Designing a minibinder against gamma-glutamylcyclotransferase

A protein surface rich in charged side chains and exposed backbone is comfortable in water, so a binder must replace the hydrogen bonds it displaces. That was the problem at this site on a gamma-glutamylcyclotransferase from Protostomia, where arginines and a lysine lay beside a glycine-rich stretch and a small hydrophobic patch. All structures and outcomes described here were computed, and none was measured.

Target sequence: MTKTFSYFAYGSNLLTDRIKLNNPSAKLKTIGRVSDYALAFDYYSRRWQGAAATIVPSEGSEVWGVVWELSEHDKRTLDKQEGVGSGIYRPIEVSVKTKEDFILPCRAYQLIALEEQDKRPSKVYKDVIIRGAEEHGLPHDYIEKLRMIEDNGYDGPVTIKLPLA

Starting binder, 79 residues: QESLLVRALRYLLDQVLEEARRLPKPGFDTFEEGLDYYEYFVELAKRNGGSDEELDELDEAFEDFQRELNEEVERVRAQ

The predicted pose of the binder on its target:
Amino acid sequence: MTKTFSYFAYGSNLLTDRIKLNNPSAKLKTIGRVSDYALAFDYYSRRWQGAAATIVPSEGSEVWGVVWELSEHDKRTLDKQEGVGSGIYRPIEVSVKTKEDFILPCRAYQLIALEEQDKRPSKVYKDVIIRGAEEHGLPHDYIEKLRMIEDNGYDGPVTIKLPLA
Amino acid sequence: QESLLVRALRYLLDQVLEEARRLPKPGFDTFEEGLDYYEYFVELAKRNGGSDEELDELDEAFEDFQRELNEEVERVRAQ
């Protein structure tokens, strides 16, 4: 029996094609939201050519996302992607209120290094996030908020191999 | 004896670290460069039928890189 854990994704791993590149065991569990956090962008990512996604404390706000079930082996891979050993993102536990109205404790990742930088995601990165949100039927008003995020206009190549047509 | 893939990854990660030591502020760009190499070599190993031992050694190479990068980041901050 393979032990599994629940992972709350709010960034590029909303998109099934993205998460399965490095985490082929990922299984969709549900969608939900985390209260008193807001989606934010900070710290430039060379891979995405723009600011990387995070969640920050924000009273009265919420972040919608996808809950993936992953094997315990994939935790090591996911932590490497998130730079846990290098002090980039740190793992946190969040209480996700699922669309079924259950509270589910999930692993999520939050940027440690927050510095004054251009806080705009690239257009390609924002588009991946929006595609993932649409794919999983996140609320329409949440998706419209995602569309309103100012991006930096970059829609060129990235090193991540996705079907970005 | 480490496989050729593991030795190649370690060499490339050492080059990334040497370049990082010349930066005023090593960090996320350096990490992402190392991560790109690691992911490429893991994919290559899996396609070539690499053993669990080889995959573990690739993981260890990247973890060593992360530790050394953290040491370099802390060294620069102490200055």

The binder met the target mainly through its second and third helices. Each mutant was made from, and compared with, the best design so far, called the baseline. Mutations always refer to the binder.

Mutant 1. Helix 2 received aspartate 29 to leucine, glutamate 32 to glutamine and glutamate 39 to aspartate. Asp29 had rested on the target's Arg46, Glu32 had hydrogen-bonded to its Ser45 and the backbone of Arg46 and Arg47, and Glu39 had formed a salt bridge with Arg47. The predicted interaction suffered greatly, and no reliable pose emerged. Removing negative charge beside the arginines was a plausible cause, though no single mutation could be blamed.

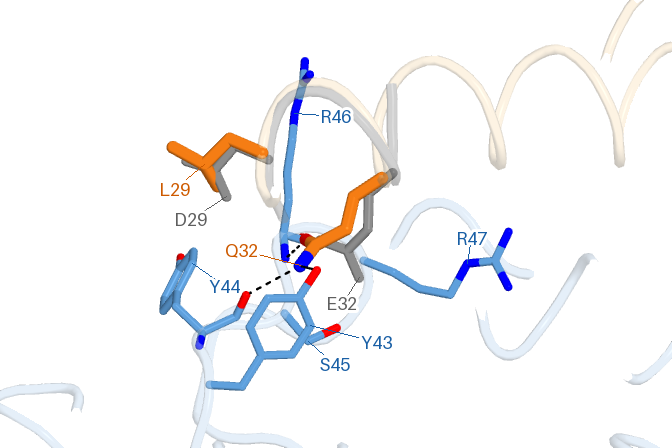
Glutamate 32 to glutamine and aspartate 29 to leucine beside target residues Tyr43 to Arg47, with old side chains gray, new ones orange and the target's blue. These views use one predicted model apiece and draw its polar contacts as dashes; some don't hold up in repeat predictions, and the text doesn't count them.

Mutant 2. In helix 3, aspartate 56 to arginine replaced a residue that only grazed the target's Arg76. Binding was predicted to stay about the same. Arg56 made no lasting contact, which suggested that this position was too peripheral for a charge reversal to matter.

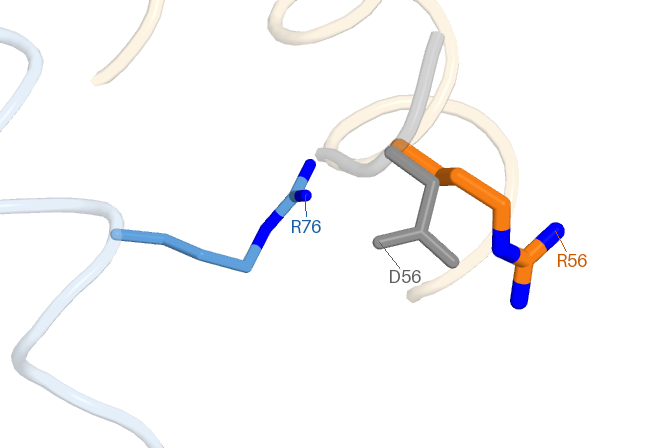
Aspartate 56 to arginine, with the target's Arg76.

Mutant 3. Glutamate 32 to lysine was combined with leucine 35 to methionine and phenylalanine 62 to valine. Besides the hydrogen bonds of Glu32, this involved the packing of Leu35 on the target's Arg47 and Gln81 and of Phe62, in helix 3, on its Lys80. The mutant was expected to underperform the baseline badly. Its placement was uncertain, but a lysine facing the target's arginines would probably be repelled.

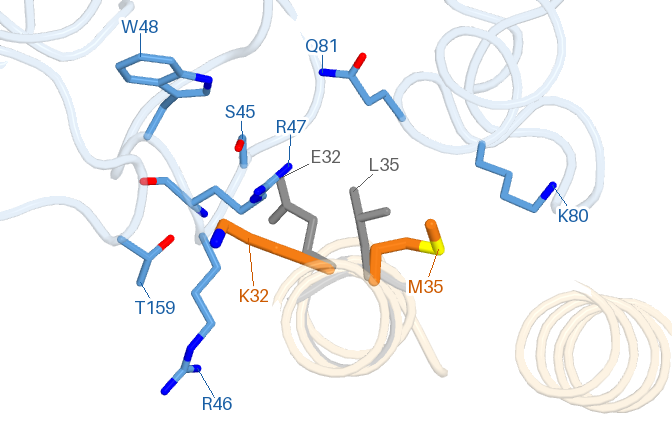
Glutamate 32 to lysine and leucine 35 to methionine, superimposed on the baseline pose near the target's Ser45 to Trp48, Lys80, Gln81 and Thr159.

Mutant 4. Glutamate 32 to asparagine, aspartate 56 to arginine and phenylalanine 62 to leucine altered residues facing the target's Ser45 to Arg47, Arg76 and Lys80, respectively. Predicted binding was severely impaired, with no dependable model of the complex. Since Arg56 alone had been tolerated, suspicion fell on the smaller side chains at 32 and 62.

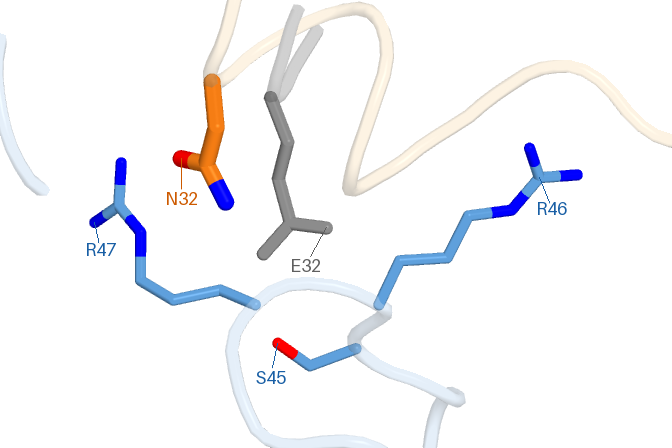
Glutamate 32 to asparagine, with the target's Ser45, Arg46 and Arg47.

Mutant 5. The mutations were glycine 27 to methionine, aspartate 36 to glutamate and phenylalanine 62 to lysine. Gly27, in a loop, had brushed the target's Tyr43, Asp36 in helix 2 had paired with its Arg47, and Phe62 had covered its Lys80. Grafting these onto the baseline greatly loosened its predicted grip. No credible pose was available to explain this, although setting one lysine against another may have contributed.

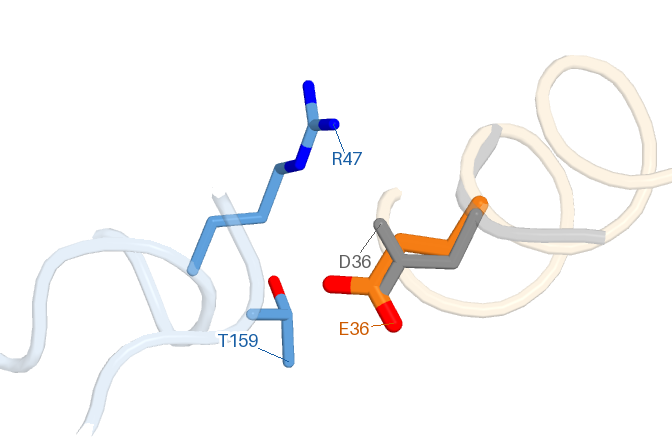
Aspartate 36 to glutamate, superimposed on the baseline pose near the target's Arg47 and Thr159.

Mutant 6. Phenylalanine 62 to isoleucine and leucine 69 to tyrosine changed helix 3 where it lay on the target's Lys80 and skimmed its Ser86. The complex showed impaired predicted binding and no trustworthy pose. A flat ring may suit the hydrocarbon stem of Lys80 best, but Phe62 was never replaced alone.

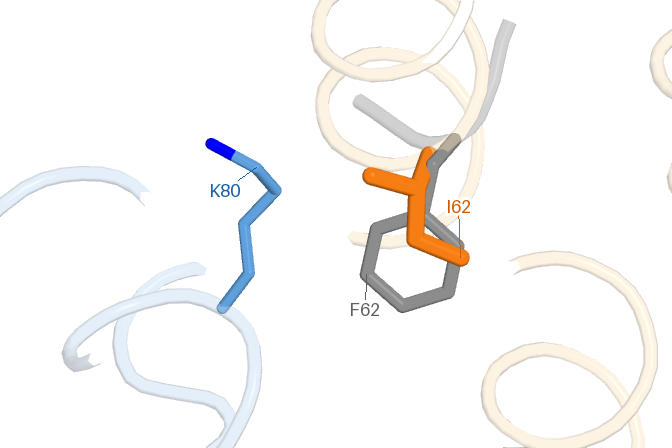
Phenylalanine 62 to isoleucine, with the target's Lys80.

Mutant 7. Glutamate 32 to isoleucine changed only the residue hydrogen-bonded to the target's Ser45, Arg46 and Arg47. The predicted interaction suffered greatly, and the binder could not be placed with confidence. This isolated the importance of Glu32. Its carboxylate probably accepted hydrogen bonds from the serine hydroxyl and backbone amides while complementing the nearby positive charge, which isoleucine cannot do.

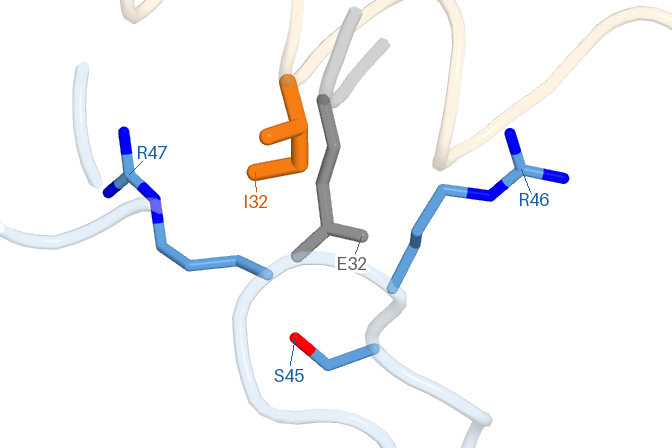
Glutamate 32 to isoleucine, with the target's Ser45, Arg46 and Arg47.

Mutant 8. Phenylalanine 28 to leucine and aspartate 29 to serine altered neighbors in helix 2. Phe28 had packed against the target's Tyr43, Tyr44, Ser45 and Ile88, and Asp29 against its Arg46. With both introduced, binding was predicted to improve greatly, and this mutant became the baseline. Leu28 kept the same partners, while Ser29 added hydrogen bonds to the backbone of Tyr44 and Arg46. The smaller pair may have let the helix seat better, though their contributions were not separated.

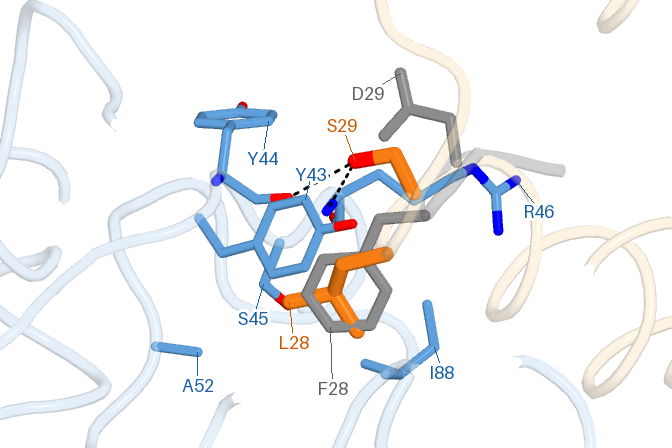
Phenylalanine 28 to leucine and aspartate 29 to serine, with the target's Tyr43 to Arg46, Ala52 and Ile88.

Mutant 9. Phenylalanine 31 to tyrosine added a hydroxyl to a helix 2 ring that now lay against the target's Gln81, Glu82, Gly83 and Ile88. The mutant was expected to underperform the baseline. Tyr31 hydrogen-bonded to the target's Lys80 backbone but left Ile88, and the binder's Tyr38 and Asp59 lost polar contacts with Lys80. The longer side chain apparently gained its bond at the expense of the surrounding fit.

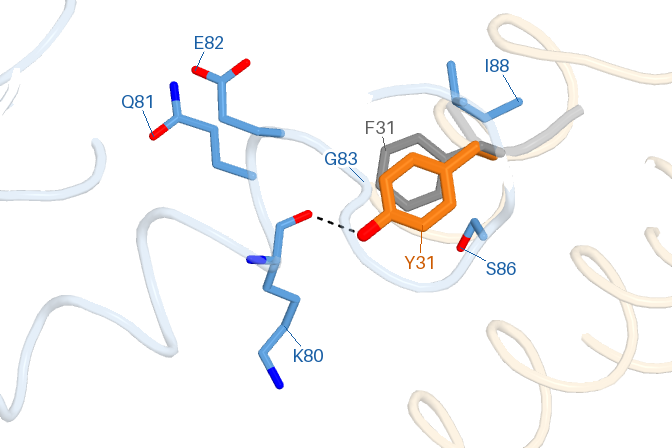
Phenylalanine 31 to tyrosine, with the target's Lys80 to Gly83, Ser86 and Ile88.

Mutant 10. Phenylalanine 31 to histidine replaced the same ring, which had packed on the target's Gln81 to Gly83 and Ile88. Predicted binding was improved, and His31 joined the baseline. It hydrogen-bonded to the target's Ser86 and the backbone of Lys80, Gln81 and Gly83, while still touching Ile88. A compact ring with polar nitrogens seemed able both to fill the space and to satisfy the exposed backbone.

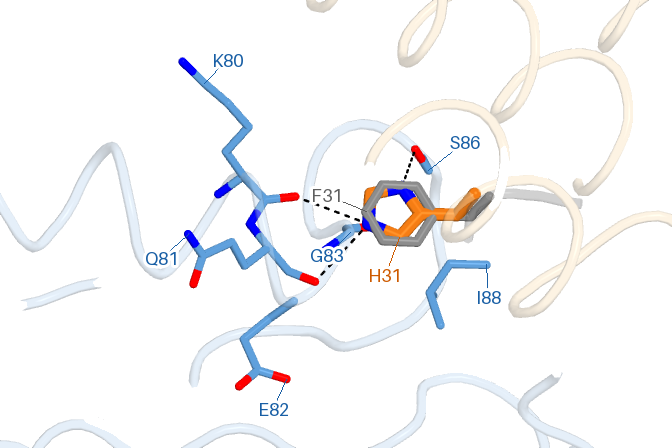
Phenylalanine 31 to histidine, with the target's Lys80 to Gly83, Ser86 and Ile88.

Mutant 11. Histidine 31 to glutamate was paired with aspartate 36 to glutamate. His31 had made the bonds just described, and Asp36 had bridged to the target's Arg46 and Arg47. These mutations greatly loosened the baseline's predicted grip. Glu31 still touched the target's Gly83 and Ile88 but made no hydrogen bonds, while Glu36 kept Arg46 and exchanged Arg47 for Thr159. A carboxylate cannot donate to backbone carbonyls, making Glu31 the likelier cause.

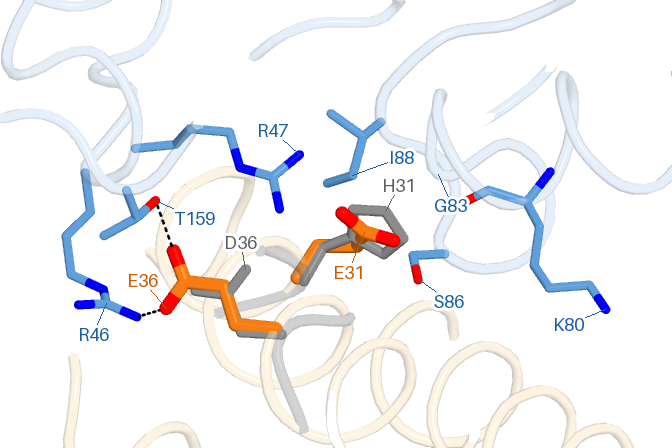
Histidine 31 to glutamate and aspartate 36 to glutamate, with the target's Arg46, Arg47, Lys80, Gly83, Ser86, Ile88 and Thr159.

Mutant 12. Histidine 31 to tyrosine came with leucine 35 to methionine and glutamine 66 to valine. His31 and, from helix 3, Gln66 had both hydrogen-bonded to the target's Ser86, and Leu35 had packed on its Arg47 and Gln81. The complex showed impaired predicted binding. Neither replacement bonded to Ser86, Tyr31 again missed Ile88, and Met35 shifted to Lys80. This was consistent with tyrosine fitting poorly, although all three mutations may have mattered.

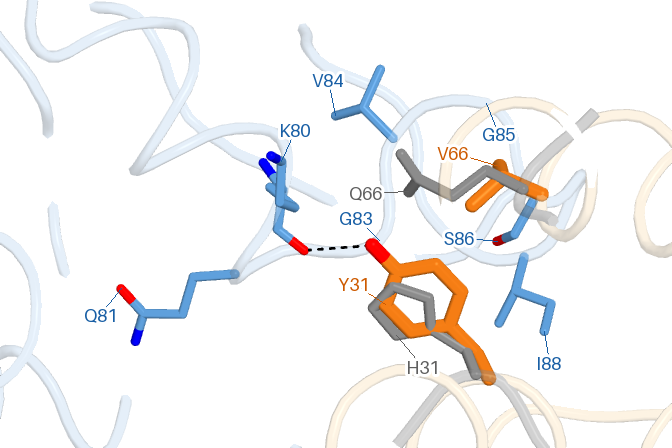
Histidine 31 to tyrosine and glutamine 66 to valine, with the target's Lys80, Gln81, Gly83 to Ser86 and Ile88.

Mutant 13. Arginine 67 to glutamate reversed a helix 3 charge that scarcely reached the target's Gly85. The predicted interaction was essentially unaffected, and the baseline was retained. Glu67 remained just as marginal, presumably leaving either charge to the solvent.

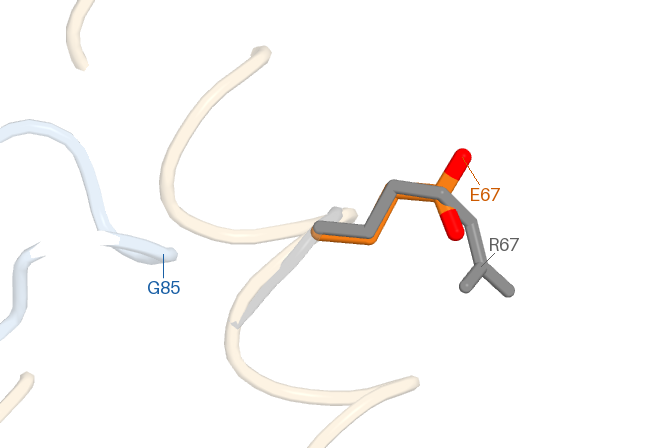
Arginine 67 to glutamate, with the target's Gly85.

Mutant 14. Helix 3 received glutamate 63 to aspartate, asparagine 70 to arginine and valine 73 to isoleucine. Glu63 had no stable partner in this baseline, Asn70 touched the target's Ser86 and bonded to its Gly87 backbone, and Val73 lay at the fringe of both. Binding was predicted to improve, and all three mutations were carried forward. Asp63 formed a salt bridge with the target's Arg76, Arg70 lay along Ser86 and Gly87 and bonded to the Val84 backbone, and Ile73 stayed peripheral. These gains apparently outweighed the loss of some hydrogen bonds from the binder's His31 and Gln66, but no mutation was tested alone.

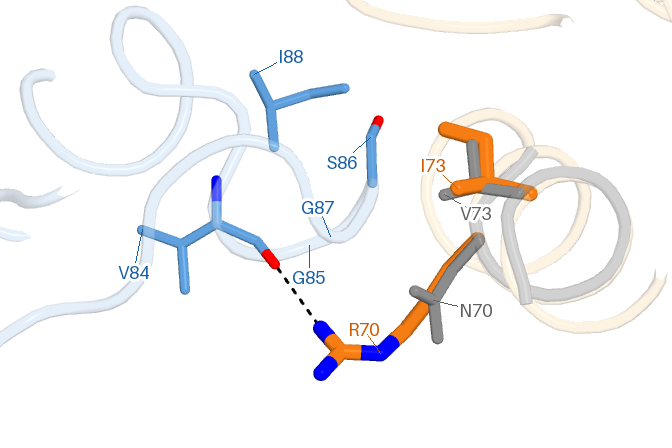
Asparagine 70 to arginine and valine 73 to isoleucine, with the target's Val84 to Ile88.

Mutant 15. Leucine 28 to serine shortened the residue packed on the target's Tyr43, Ser45 and Ile88. The mutant was expected to underperform the baseline. Ser28 reached only Tyr43, suggesting that this patch needed nonpolar bulk, which both leucine and phenylalanine had supplied.

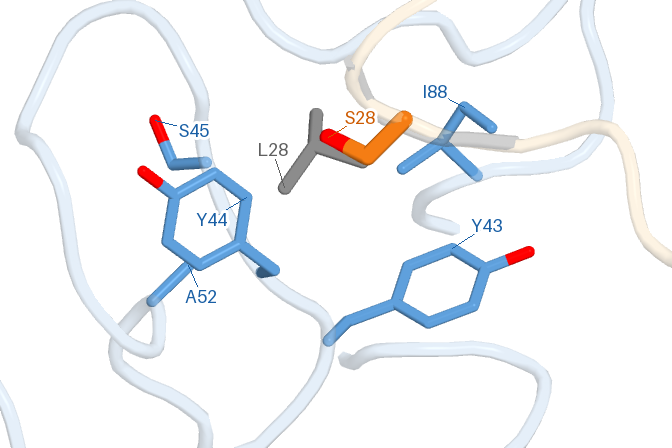
Leucine 28 to serine, with the target's Tyr43 to Ser45, Ala52 and Ile88.

Mutant 16. Glutamate 32 to glycine accompanied glutamate 39 to leucine. Glu32 had bonded to the target's Ser45 to Arg47 segment, and Glu39 to its Asn22 and Arg47. Predicted binding was impaired. Gly32 merely grazed Arg47 and Leu39 Asn22, so the lost polar contacts probably explained the decline.

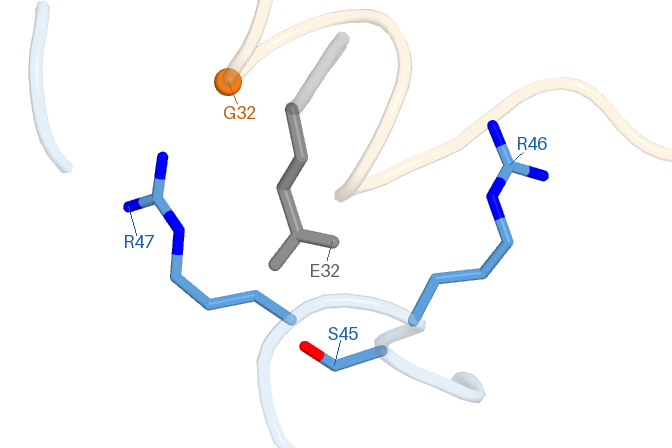
Glutamate 32 to glycine, with the target's Ser45, Arg46 and Arg47.

Mutant 17. Aspartate 36 to isoleucine replaced a salt-bridge partner of the target's Arg47. The baseline's predicted grip was left about unchanged, and the mutation was not kept. Ile36 made only glancing contact with the target's Arg47 and Thr159. The bridge was perhaps dispensable because the binder's Glu32 and Glu39 still engaged that arginine.

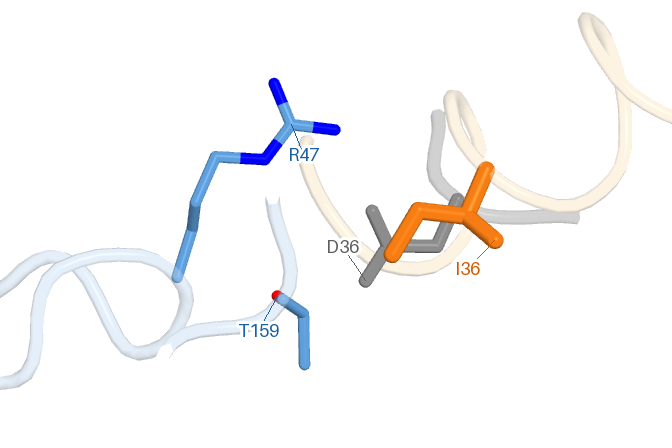
Aspartate 36 to isoleucine, with the target's Arg47 and Thr159.

The best design overall was mutant 14, which carried Leu28, Ser29, His31, Asp63, Arg70 and Ile73. It had a confidently modelled interface and was predicted to bind far better than the starting design.

Final sequence: QESLLVRALRYLLDQVLEEARRLPKPGLSTHEEGLDYYEYFVELAKRNGGSDEELDELDEAFDDFQRELREEIERVRAQ

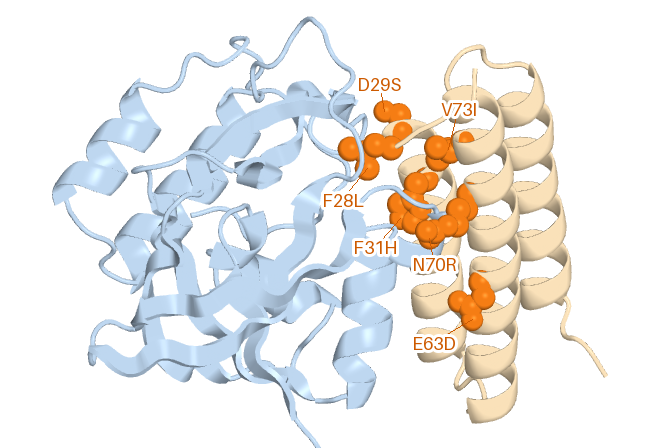
The final complex, with the target pale blue, the binder pale orange and side chains that differ from the start as orange spheres.

The predictions favored a binder that satisfied the target's exposed backbone. Helix 2 carried the clearest preferences: glutamate at 32 for the target's Ser45 to Arg47, histidine at 31 for its Lys80 backbone and Ser86, and a hydrophobic residue at 28 for its Tyr43 and Ile88. Support for serine at 29 came only in combination, as did that for helix 3 residues Phe62 on the target's Lys80, Asp63 beside Arg76 and Arg70 at the Val84 backbone. Binder positions 36, 56 and 67 tolerated the substitutions tried singly. The predictions argued against replacing Glu32, shrinking Leu28 to serine, and placing tyrosine or, less certainly, glutamate at 31.